# Reading a binding face on NapD

A lysine stands out on the part of this target we care about. It sits on a β strand with greasy neighbours, so a binder must satisfy a positive charge and cover oily surface at once. Nearby, another strand offers its backbone for pairing.

The target is the chaperone NapD from *Zooshikella*; the sequence may be one domain of it. The binder is an 88-residue miniprotein. Everything here, structures and outcomes alike, is computed; nothing was measured in a lab.

Target: MPSCNADSLPHFSSIIIYCLPDKNKQVIPALQSQAGTEVYSTDGKGKIIALLESPDYSSLMSSLKTFSHLPFVISCQLVFHYAADNEVAHEFFEKSLH

Starting binder: SNYGMITMNFGGLSALIPLAKGSPLYKYMEKLSNLVEELYKKDSKKLKKRVREQIDEIKEFAKKTPDPDKDEAEAFLIGFKRMFDRLN

This is the structural model for those sequences.
């Protein structure tokens, strides 16, 4: 029976970040400097896929806001979310589509 | 409207992908959602294998799909596969 899982089930998300095509390389280190963020891949032309681990919903929201306000970033879209609290994730995802 | 969304809302998994209901990609994603729901009800190695096979089928089909649906499918599957591998 598992007794310790504090580090195994954070909020986990995948995100598409679109940025100015000629600034793709400059946006990468800005994303990498954010806590819990892994840059997974980029097409080198302004599409960046990042993975984000967050300790709670508020931290997730703060990170998304930070990403969308980075220089040269056009938009930030949450695509996948895993968490123990599905109701919070579902509401957030619907609001992000608007 | 003809616009639908797929929600996978079990086992700590939550995702919402807005796809047209007539889209072939929607059917592929719906099948993945059904398999994950079955796996949550009854943990089995056969169902885990079917989930991984369905991921591969979606990846292959998404190559034929125009943006933005292609980008959304790609990012979803990257996140889903990372989480699924971690848990299974």
């Amino acid at each position: 029976m598992p007794s310790c899982n504090a580090d195994s089930l954070p909020h986990f998300s995948s995100i598409i970040i679109y940025c100015l095509p000629d600034k793709n390389k400059q946006v990468i280190p800005a994303l990498q400097s954010q806590a819990g963020t892994e840059v997974y891949s980029t097409d080198g032309k302004g599409k960046i896929i990042a993975l984000l681990e967050s300790p709670d919903y508020s931290s997730l929201m703060s990170s998304l806001k930070t990403f969308s306000h980075l220089p040269f970033v056009i938009s930030c879209q949450l695509v996948f979310h895993y968490a123990a609290d599905n109701e919070v994730a579902h509401e957030f995802f619907e609001k992000s589509l608007h | 409207s003809n616009y639908g969304m797929i929600t996978m809302n079990f086992g700590g998994l939550s995702a919402l992908i807005p796809l047209a209901k007539g889209s072939p990609l929607y059917k592929y994603m719906e099948k993945l959602s059904n398999l994950v729901e079955e796996l949550y009800k009854k943990d089995s190695k056969k169902l885990k294998k079917r989930v991984r096979e369905q991921i591969d089928e979606i990846k292959e089909f998404a190559k034929k799909t125009p943006d933005p649906d292609k980008d959304e499918a790609e990012a979803f599957l990257i996140g889903f596969k990372r989480m699924f591998d971690r848990l299974n």

The lysine is target K47. In the starting model, binder D71 and E74, on helix 3, form salt bridges with it. Around them, A75, F76, I78 and M83 cover target residues such as I16, I49, V79 and F80. Binder R82 pairs with target E38. On strand 2, binder G12 and S14 make backbone hydrogen bonds with target A83 and H81.

Each mutant below is compared with the parent, the best design so far. Try guessing before you read each answer.

## G12N/E72A/A75M/I78K

Q: I'm worried G12N/E72A/A75M/I78K might wreck binding. Should I be?

A: Yes, binding is predicted to be far worse, and the parent stays. The model no longer settles on a believable complex. In the parent, E72 hydrogen-bonds to target Q77, A75 nestles against I16, I49 and V79, and I78 covers Y40, I49 and L51. I78K probably hurts by putting a charge among oily residues, but the four changes can't be separated.

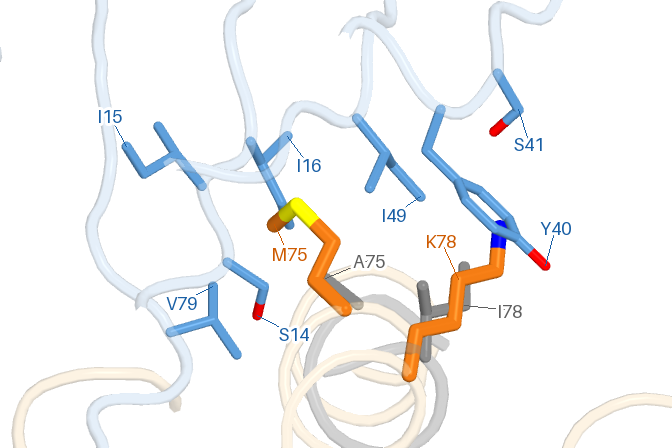
A75M and I78K laid onto the earlier pose, with old side chains gray, new ones orange, and target residues including I16, Y40, I49 and V79 blue. Here and below, any dashes link polar atoms that lie close in one sampled model; the discussion ignores those that don't recur across predictions.

## L13F/L16N/A75E/G79A

Q: Assuming the L13F/L16N/A75E/G79A mutant were built, would it beat the parent at binding the target?

A: Probably not; it is predicted to fall far short, so the parent stays. Again no dependable complex emerges. L13, on strand 2, had covered target F80 and Y82, while L16 and G79 made only light contact. A75E is a likely contributor, since it sets a charge against I16, I49 and V79, though no single change can be blamed.

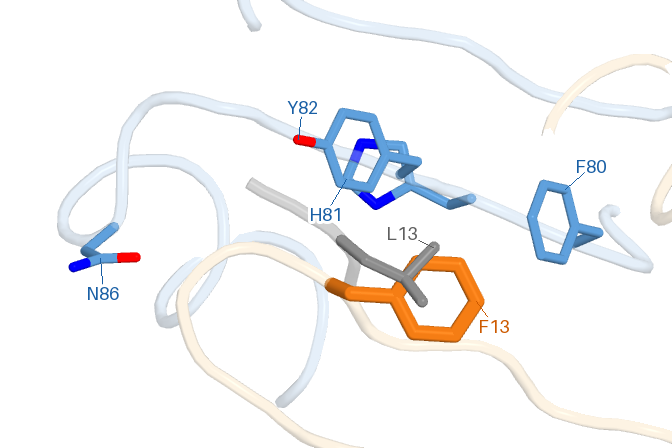
L13F beside target residues F80, H81, Y82 and N86.

## E72L/A75W/F80W

Q: Assess whether the E72L/A75W/F80W mutant is likely to gain or lose affinity for the target.

A: Likely to lose affinity, and by a large margin; the parent stays. All three changes are on helix 3, and the predicted complex falls apart. E72L removes the side chain that hydrogen-bonds to target Q77. A75W swaps one of the smallest side chains for the largest, probably too much for a closely packed spot. F80 had rested on target F80.

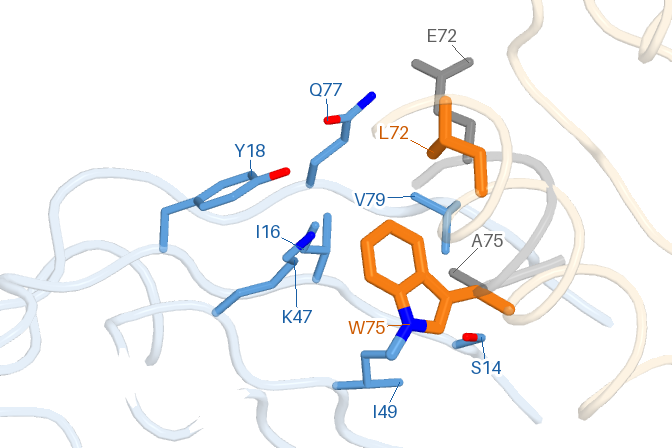
A75W and E72L, with target residues including I16, K47, I49, Q77 and V79.

## M5I/L13Q/L16I/E37N

Q: Is the M5I/L13Q/L16I/E37N mutant worse at binding than the parent?

A: No, it's predicted to be better, and it becomes the new parent with all four changes. I5, on strand 1, now covers target H90, F93 and E94, where M5 had no steady contact. Q13 hydrogen-bonds to Y82, and I16 joins H81 through backbone pairing while packing against F93. Binder S14 also gains a backbone bond with A83. The added pairing and oily contact may explain the gain. E37N touches nothing before or after.

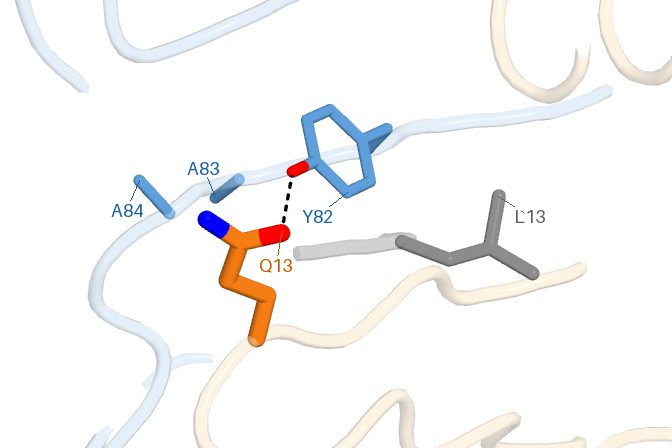
L13Q, with the old binder laid onto the new pose, near target residues Y82, A83 and A84.

## I16A/P18N/G79F/L87W

Q: How's binding affected by I16A/P18N/G79F/L87W?

A: Negatively, and the predicted drop is large; the parent stays. A16 keeps the backbone bond to target H81, and N18 even gains one with V79. F79 covers F12, L51 and F80, but W87 loses most of its hold on Y82, and E74 loses its salt bridge with K47. Bulky F79 and W87 may disturb how helix 3 sits, outweighing the new contacts.

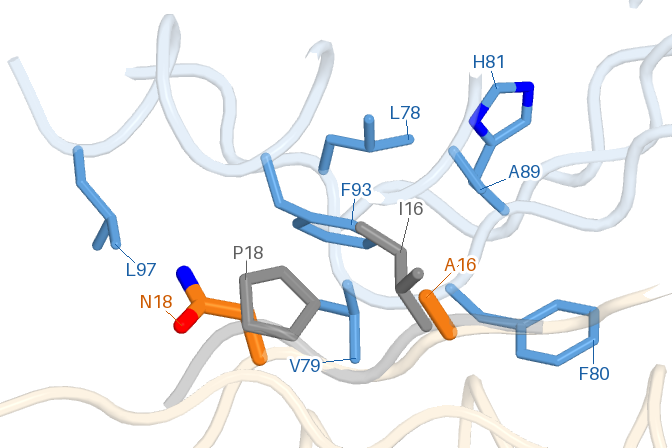
I16A and P18N, with target residues including L78, V79, H81, F93 and L97.

## F10Y/Q13N/I78M

Q: Say we engineered F10Y/Q13N/I78M into the binder. Gain, loss, or no real change in binding?

A: Loss, by prediction, so the parent stays. Y10, on strand 1, touches target Y82 only lightly where F10 had packed against it. N13 keeps its hydrogen bond to Y82 and its neighbours there. On helix 3, M78 still covers Y40 and L51 but drops I49. Thinner oily contact is a reasonable explanation, with the blame shared.

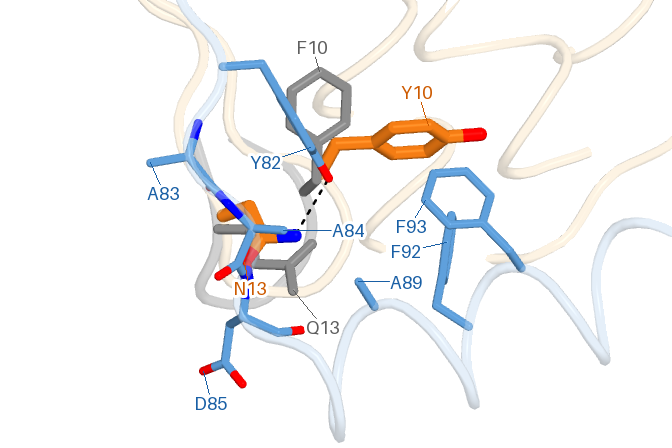
Q13N and F10Y, with the old binder laid onto the new pose, near target residues including Y82, A83, A84 and F93.

## D71N/E72Y/F80Q/R82K

Q: I'm worried D71N/E72Y/F80Q/R82K might wreck binding. Should I be?

A: Yes, binding is predicted to be far worse; the parent stays. N71 still hydrogen-bonds to target Y18 and K47, but, being neutral, it can't keep the salt bridge with K47. Y72 loses the hydrogen bond to Q77, Q80 barely meets F80, and K82 no longer pairs with E38. Losing charge pairing at two places probably matters, though the changes came together.

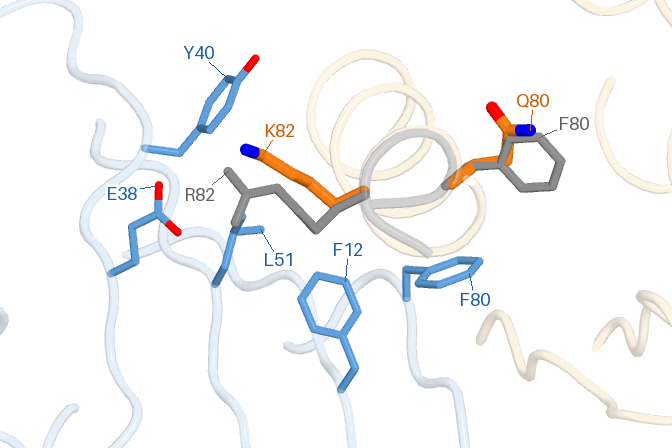
R82K and F80Q, with target residues F12, E38, Y40, L51 and F80.

## F10L/S14V/A15G

Q: Assuming the F10L/S14V/A15G mutant were built, would it beat the parent at binding the target?

A: Most likely, yes; it is predicted to bind better and becomes the new parent, carrying all three changes. L10 still covers target Y82 and adds a hydrogen bond from its own backbone. V14 keeps the backbone bond with A83 but leaves N86, and G15 touches its neighbours more lightly than A15 did. Q13 loses its hydrogen bond to Y82. The contacts are mixed and don't fully explain the gain.

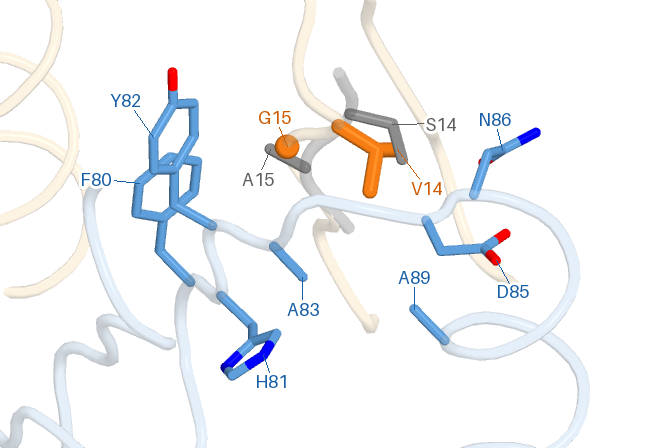
S14V and A15G, with target residues including H81, Y82, A83 and N86.

## Y3R/P18S/D71A/R86Y

Q: Assess whether the Y3R/P18S/D71A/R86Y mutant is likely to gain or lose affinity for the target.

A: Likely to lose affinity, so the parent stays. A71 gives up the hydrogen bond to target Y18 and the salt bridge with K47. R3 leaves L97. There are gains: S18 bonds to the backbone of L78 and pairs with V79, and Y86 covers L9, P10 and F12. These evidently don't compensate in the prediction, perhaps because K47 loses a charged partner.

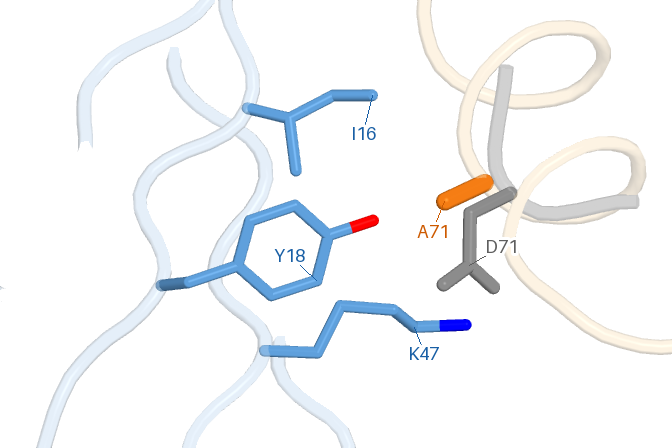
D71A beside target residues I16, Y18 and K47.

## T7E/I17M/D67P

Q: Is the T7E/I17M/D67P mutant worse at binding than the parent?

A: Yes, it's predicted to be worse, and the parent stays. None of these positions has a strong contact to lose: E7 only brushes target H90, M17 drops its light touch on V79 and F80, and position 67, in a loop, meets nothing. Elsewhere, V14 loses its backbone bond with A83. Proline's rigidity in the loop may play a part, but the contacts can't show it.

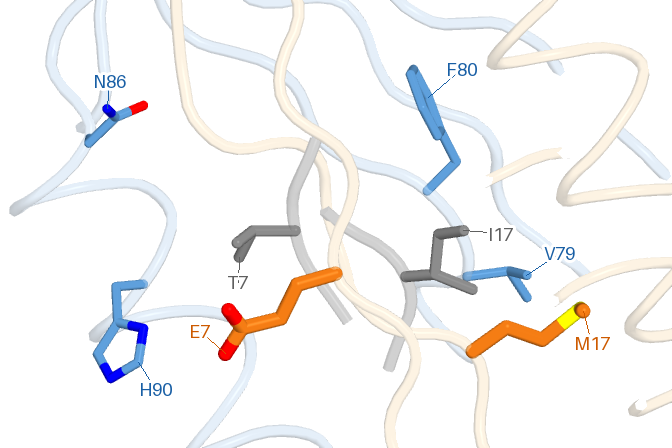
T7E and I17M, with target residues V79, F80, N86 and H90.

## E72D/E74L/A75K/R82Q

Q: How's binding affected by E72D/E74L/A75K/R82Q?

A: Negatively, with a large predicted loss; the parent stays. No credible complex remains. In the parent, E74 pairs with target K47 and R82 with E38, and neither replacement carries a charge. A75K adds a charge beside I16, I49 and V79. E72D keeps its charge but is shorter. Any of these could hurt, and they can't be untangled.

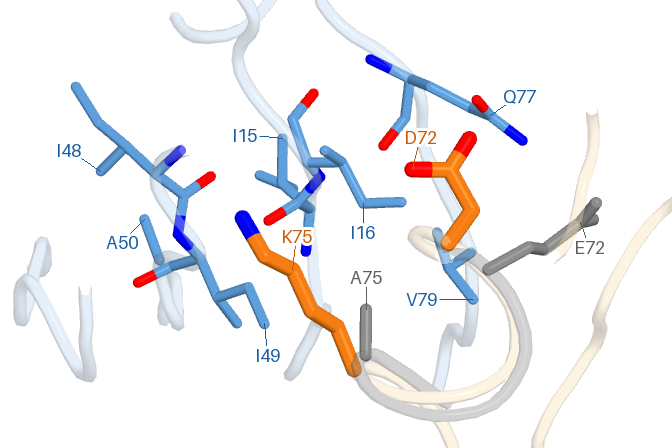
A75K and E72D laid onto the earlier pose, with target residues including I16, I49, Q77 and V79.

## Q13E/I17S/E74T/R86N

Q: Say we engineered Q13E/I17S/E74T/R86N into the binder. Gain, loss, or no real change in binding?

A: Loss, and a large one by prediction; the parent stays. The binder shifts on the target. E13 leaves Y82 and A84, and uncharged T74 can't hold the salt bridge with K47. S17 finds F92, but V14 and I16 lose their backbone bonds with A83 and H81. Giving up that pairing probably costs more than the new contacts return.

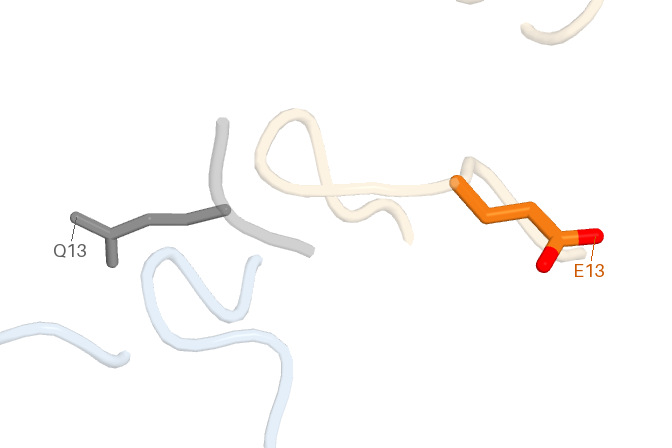
Q13E, with the old binder laid onto the new pose and no target residue close enough to be drawn.

## I5Y/L10V/A75L

Q: I'm worried I5Y/L10V/A75L might wreck binding. Should I be?

A: Yes, binding is predicted to be far worse, and the parent stays. The model finds no reliable complex. I5 had covered target H90, F93 and E94, and L10 had covered Y82. A75L stays oily, so polarity can't be the objection there; extra size beside I16, I49 and V79 is the likelier problem. The other two changes may contribute.

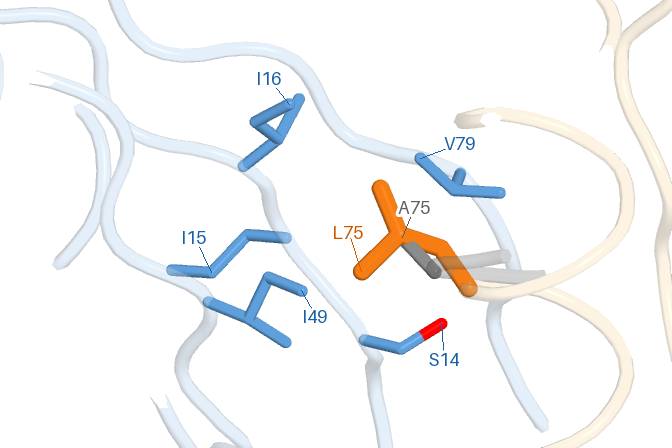
A75L, with target residues S14, I15, I16, I49 and V79.

## T7E/I17M/P18L

Q: Assuming the T7E/I17M/P18L mutant were built, would it beat the parent at binding the target?

A: Probably not; they're predicted to be about even, so the parent stays. E7 hydrogen-bonds to target N86, and L18 covers F93 and L97. Against that, binder F80 leaves target F80, and L87 leaves Y82. These gains and losses may roughly cancel. T7E/I17M was also in the losing D67P mutant, which casts suspicion on D67P, unless P18L is compensating here.

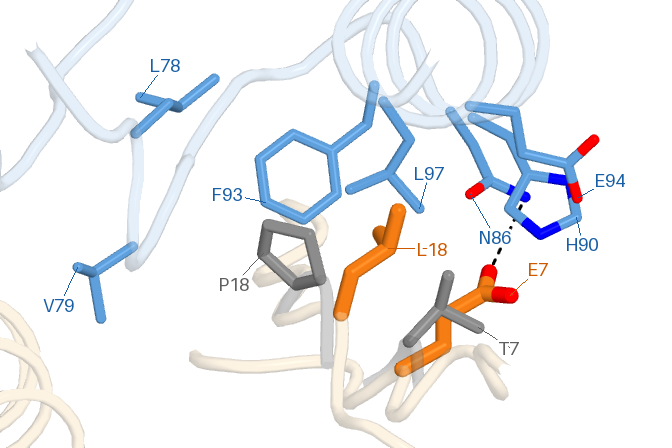
P18L and T7E, with target residues including N86, H90, F93 and L97.

## I5V/V14F/A75L

Q: Assess whether the I5V/V14F/A75L mutant is likely to gain or lose affinity for the target.

A: Likely to lose affinity, heavily; the parent stays, and once more no trustworthy complex forms. V5 is a smaller oily residue than I5, while F14 is much larger than the valine whose backbone pairs with target A83. A75L returns with different partners and the result is just as poor, which fits the idea that position 75 has little room.

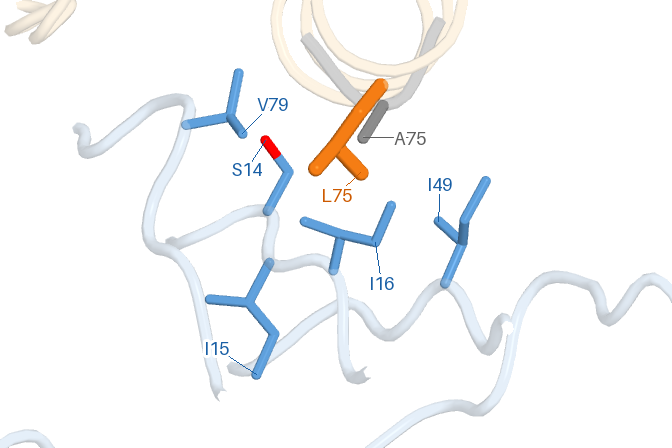
A75L in this mutant, with target residues S14, I15, I16, I49 and V79.

## L10D/G15N/L87F

Q: Is the L10D/G15N/L87F mutant worse at binding than the parent?

A: Yes, it's predicted to be worse, so the parent stays. D10 loses both the packing against target Y82 and the backbone hydrogen bond to it. F87 still covers Y82 and adds F12, but the binder shifts, and Q13 leaves Y82 and A84. A charged side chain is probably a poor replacement for leucine against that aromatic ring.

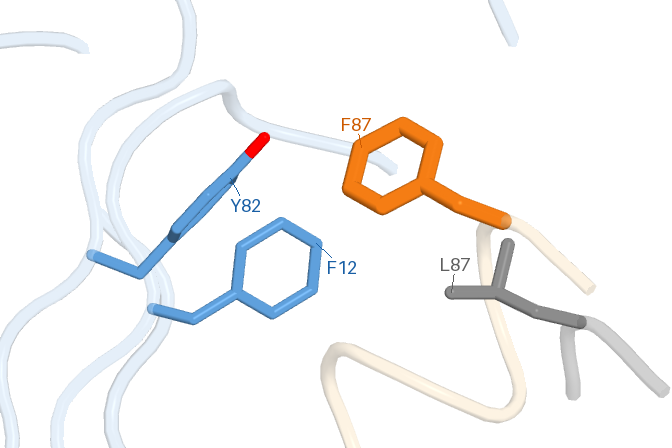
L87F beside target residues F12 and Y82.

## L10F/V14A/L87R

Q: How's binding affected by L10F/V14A/L87R?

A: Negatively, by prediction; the parent stays. F10 still covers target Y82 but loses its backbone hydrogen bond. A14 keeps the bond with A83 and touches N86. R87 trades oily packing on Y82 for a hydrogen bond to it. Less oily cover around Y82 may be the cost, though the contacts leave the result only partly explained.

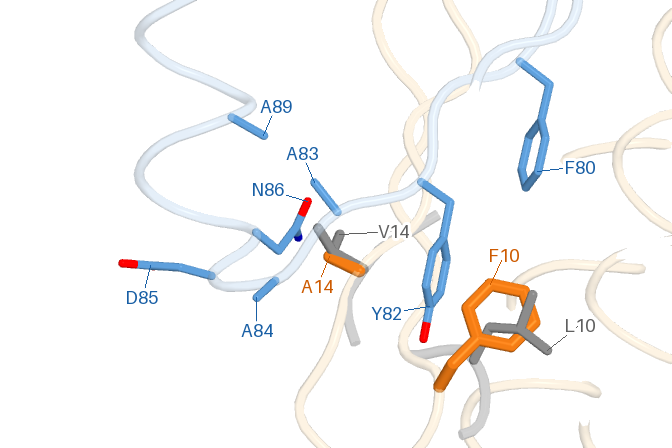
V14A and L10F, with target residues including F80, Y82, A83 and N86.

## The design that comes out ahead

The best design is the F10L/S14V/A15G mutant, which also carries M5I/L13Q/L16I/E37N. It is predicted to bind far better than the starting binder.

Final binder: SNYGIITMNLGGQVGIIPLAKGSPLYKYMEKLSNLVNELYKKDSKKLKKRVREQIDEIKEFAKKTPDPDKDEAEAFLIGFKRMFDRLN

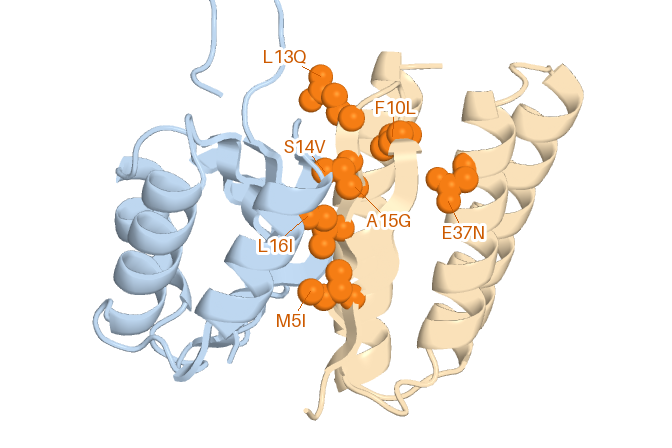
The whole final complex, with the target pale blue, the binder pale orange, and side chains that differ from the start shown as orange spheres.

## What this target wants from a binder

The predictions favor acids facing target K47. Binder D71 and E74 fill that role, and every mutant that neutralizes either one loses, always alongside other changes. R82 does the matching job for target E38; neither lysine nor glutamine replaces it successfully. E72, facing Q77, also looks worth keeping.

Between these polar contacts, helix 3 needs oily residues of the right size. Keep alanine at 75: methionine, leucine, tryptophan, glutamate and lysine all appear in mutants with large predicted losses. Keep isoleucine at 78 over Y40, I49 and L51, and avoid a charge there. Phenylalanine at 80 and leucine at 87 also remain the safer choices.

On the binder's strands, favor backbone pairing at 14 and 16 with target A83 and H81, using valine and isoleucine. Isoleucine at 5 suits the patch around F93, and leucine at 10 suits Y82. Glutamine at 13 is favored over the asparagine and glutamate tried later. Position 18 looks more forgiving, since leucine there came out even.

Most of all, avoid bulk at 75, stray charges on oily surface, and trading established contacts for new ones. Because changes always came in groups, treat each lesson as a strong hint to test singly.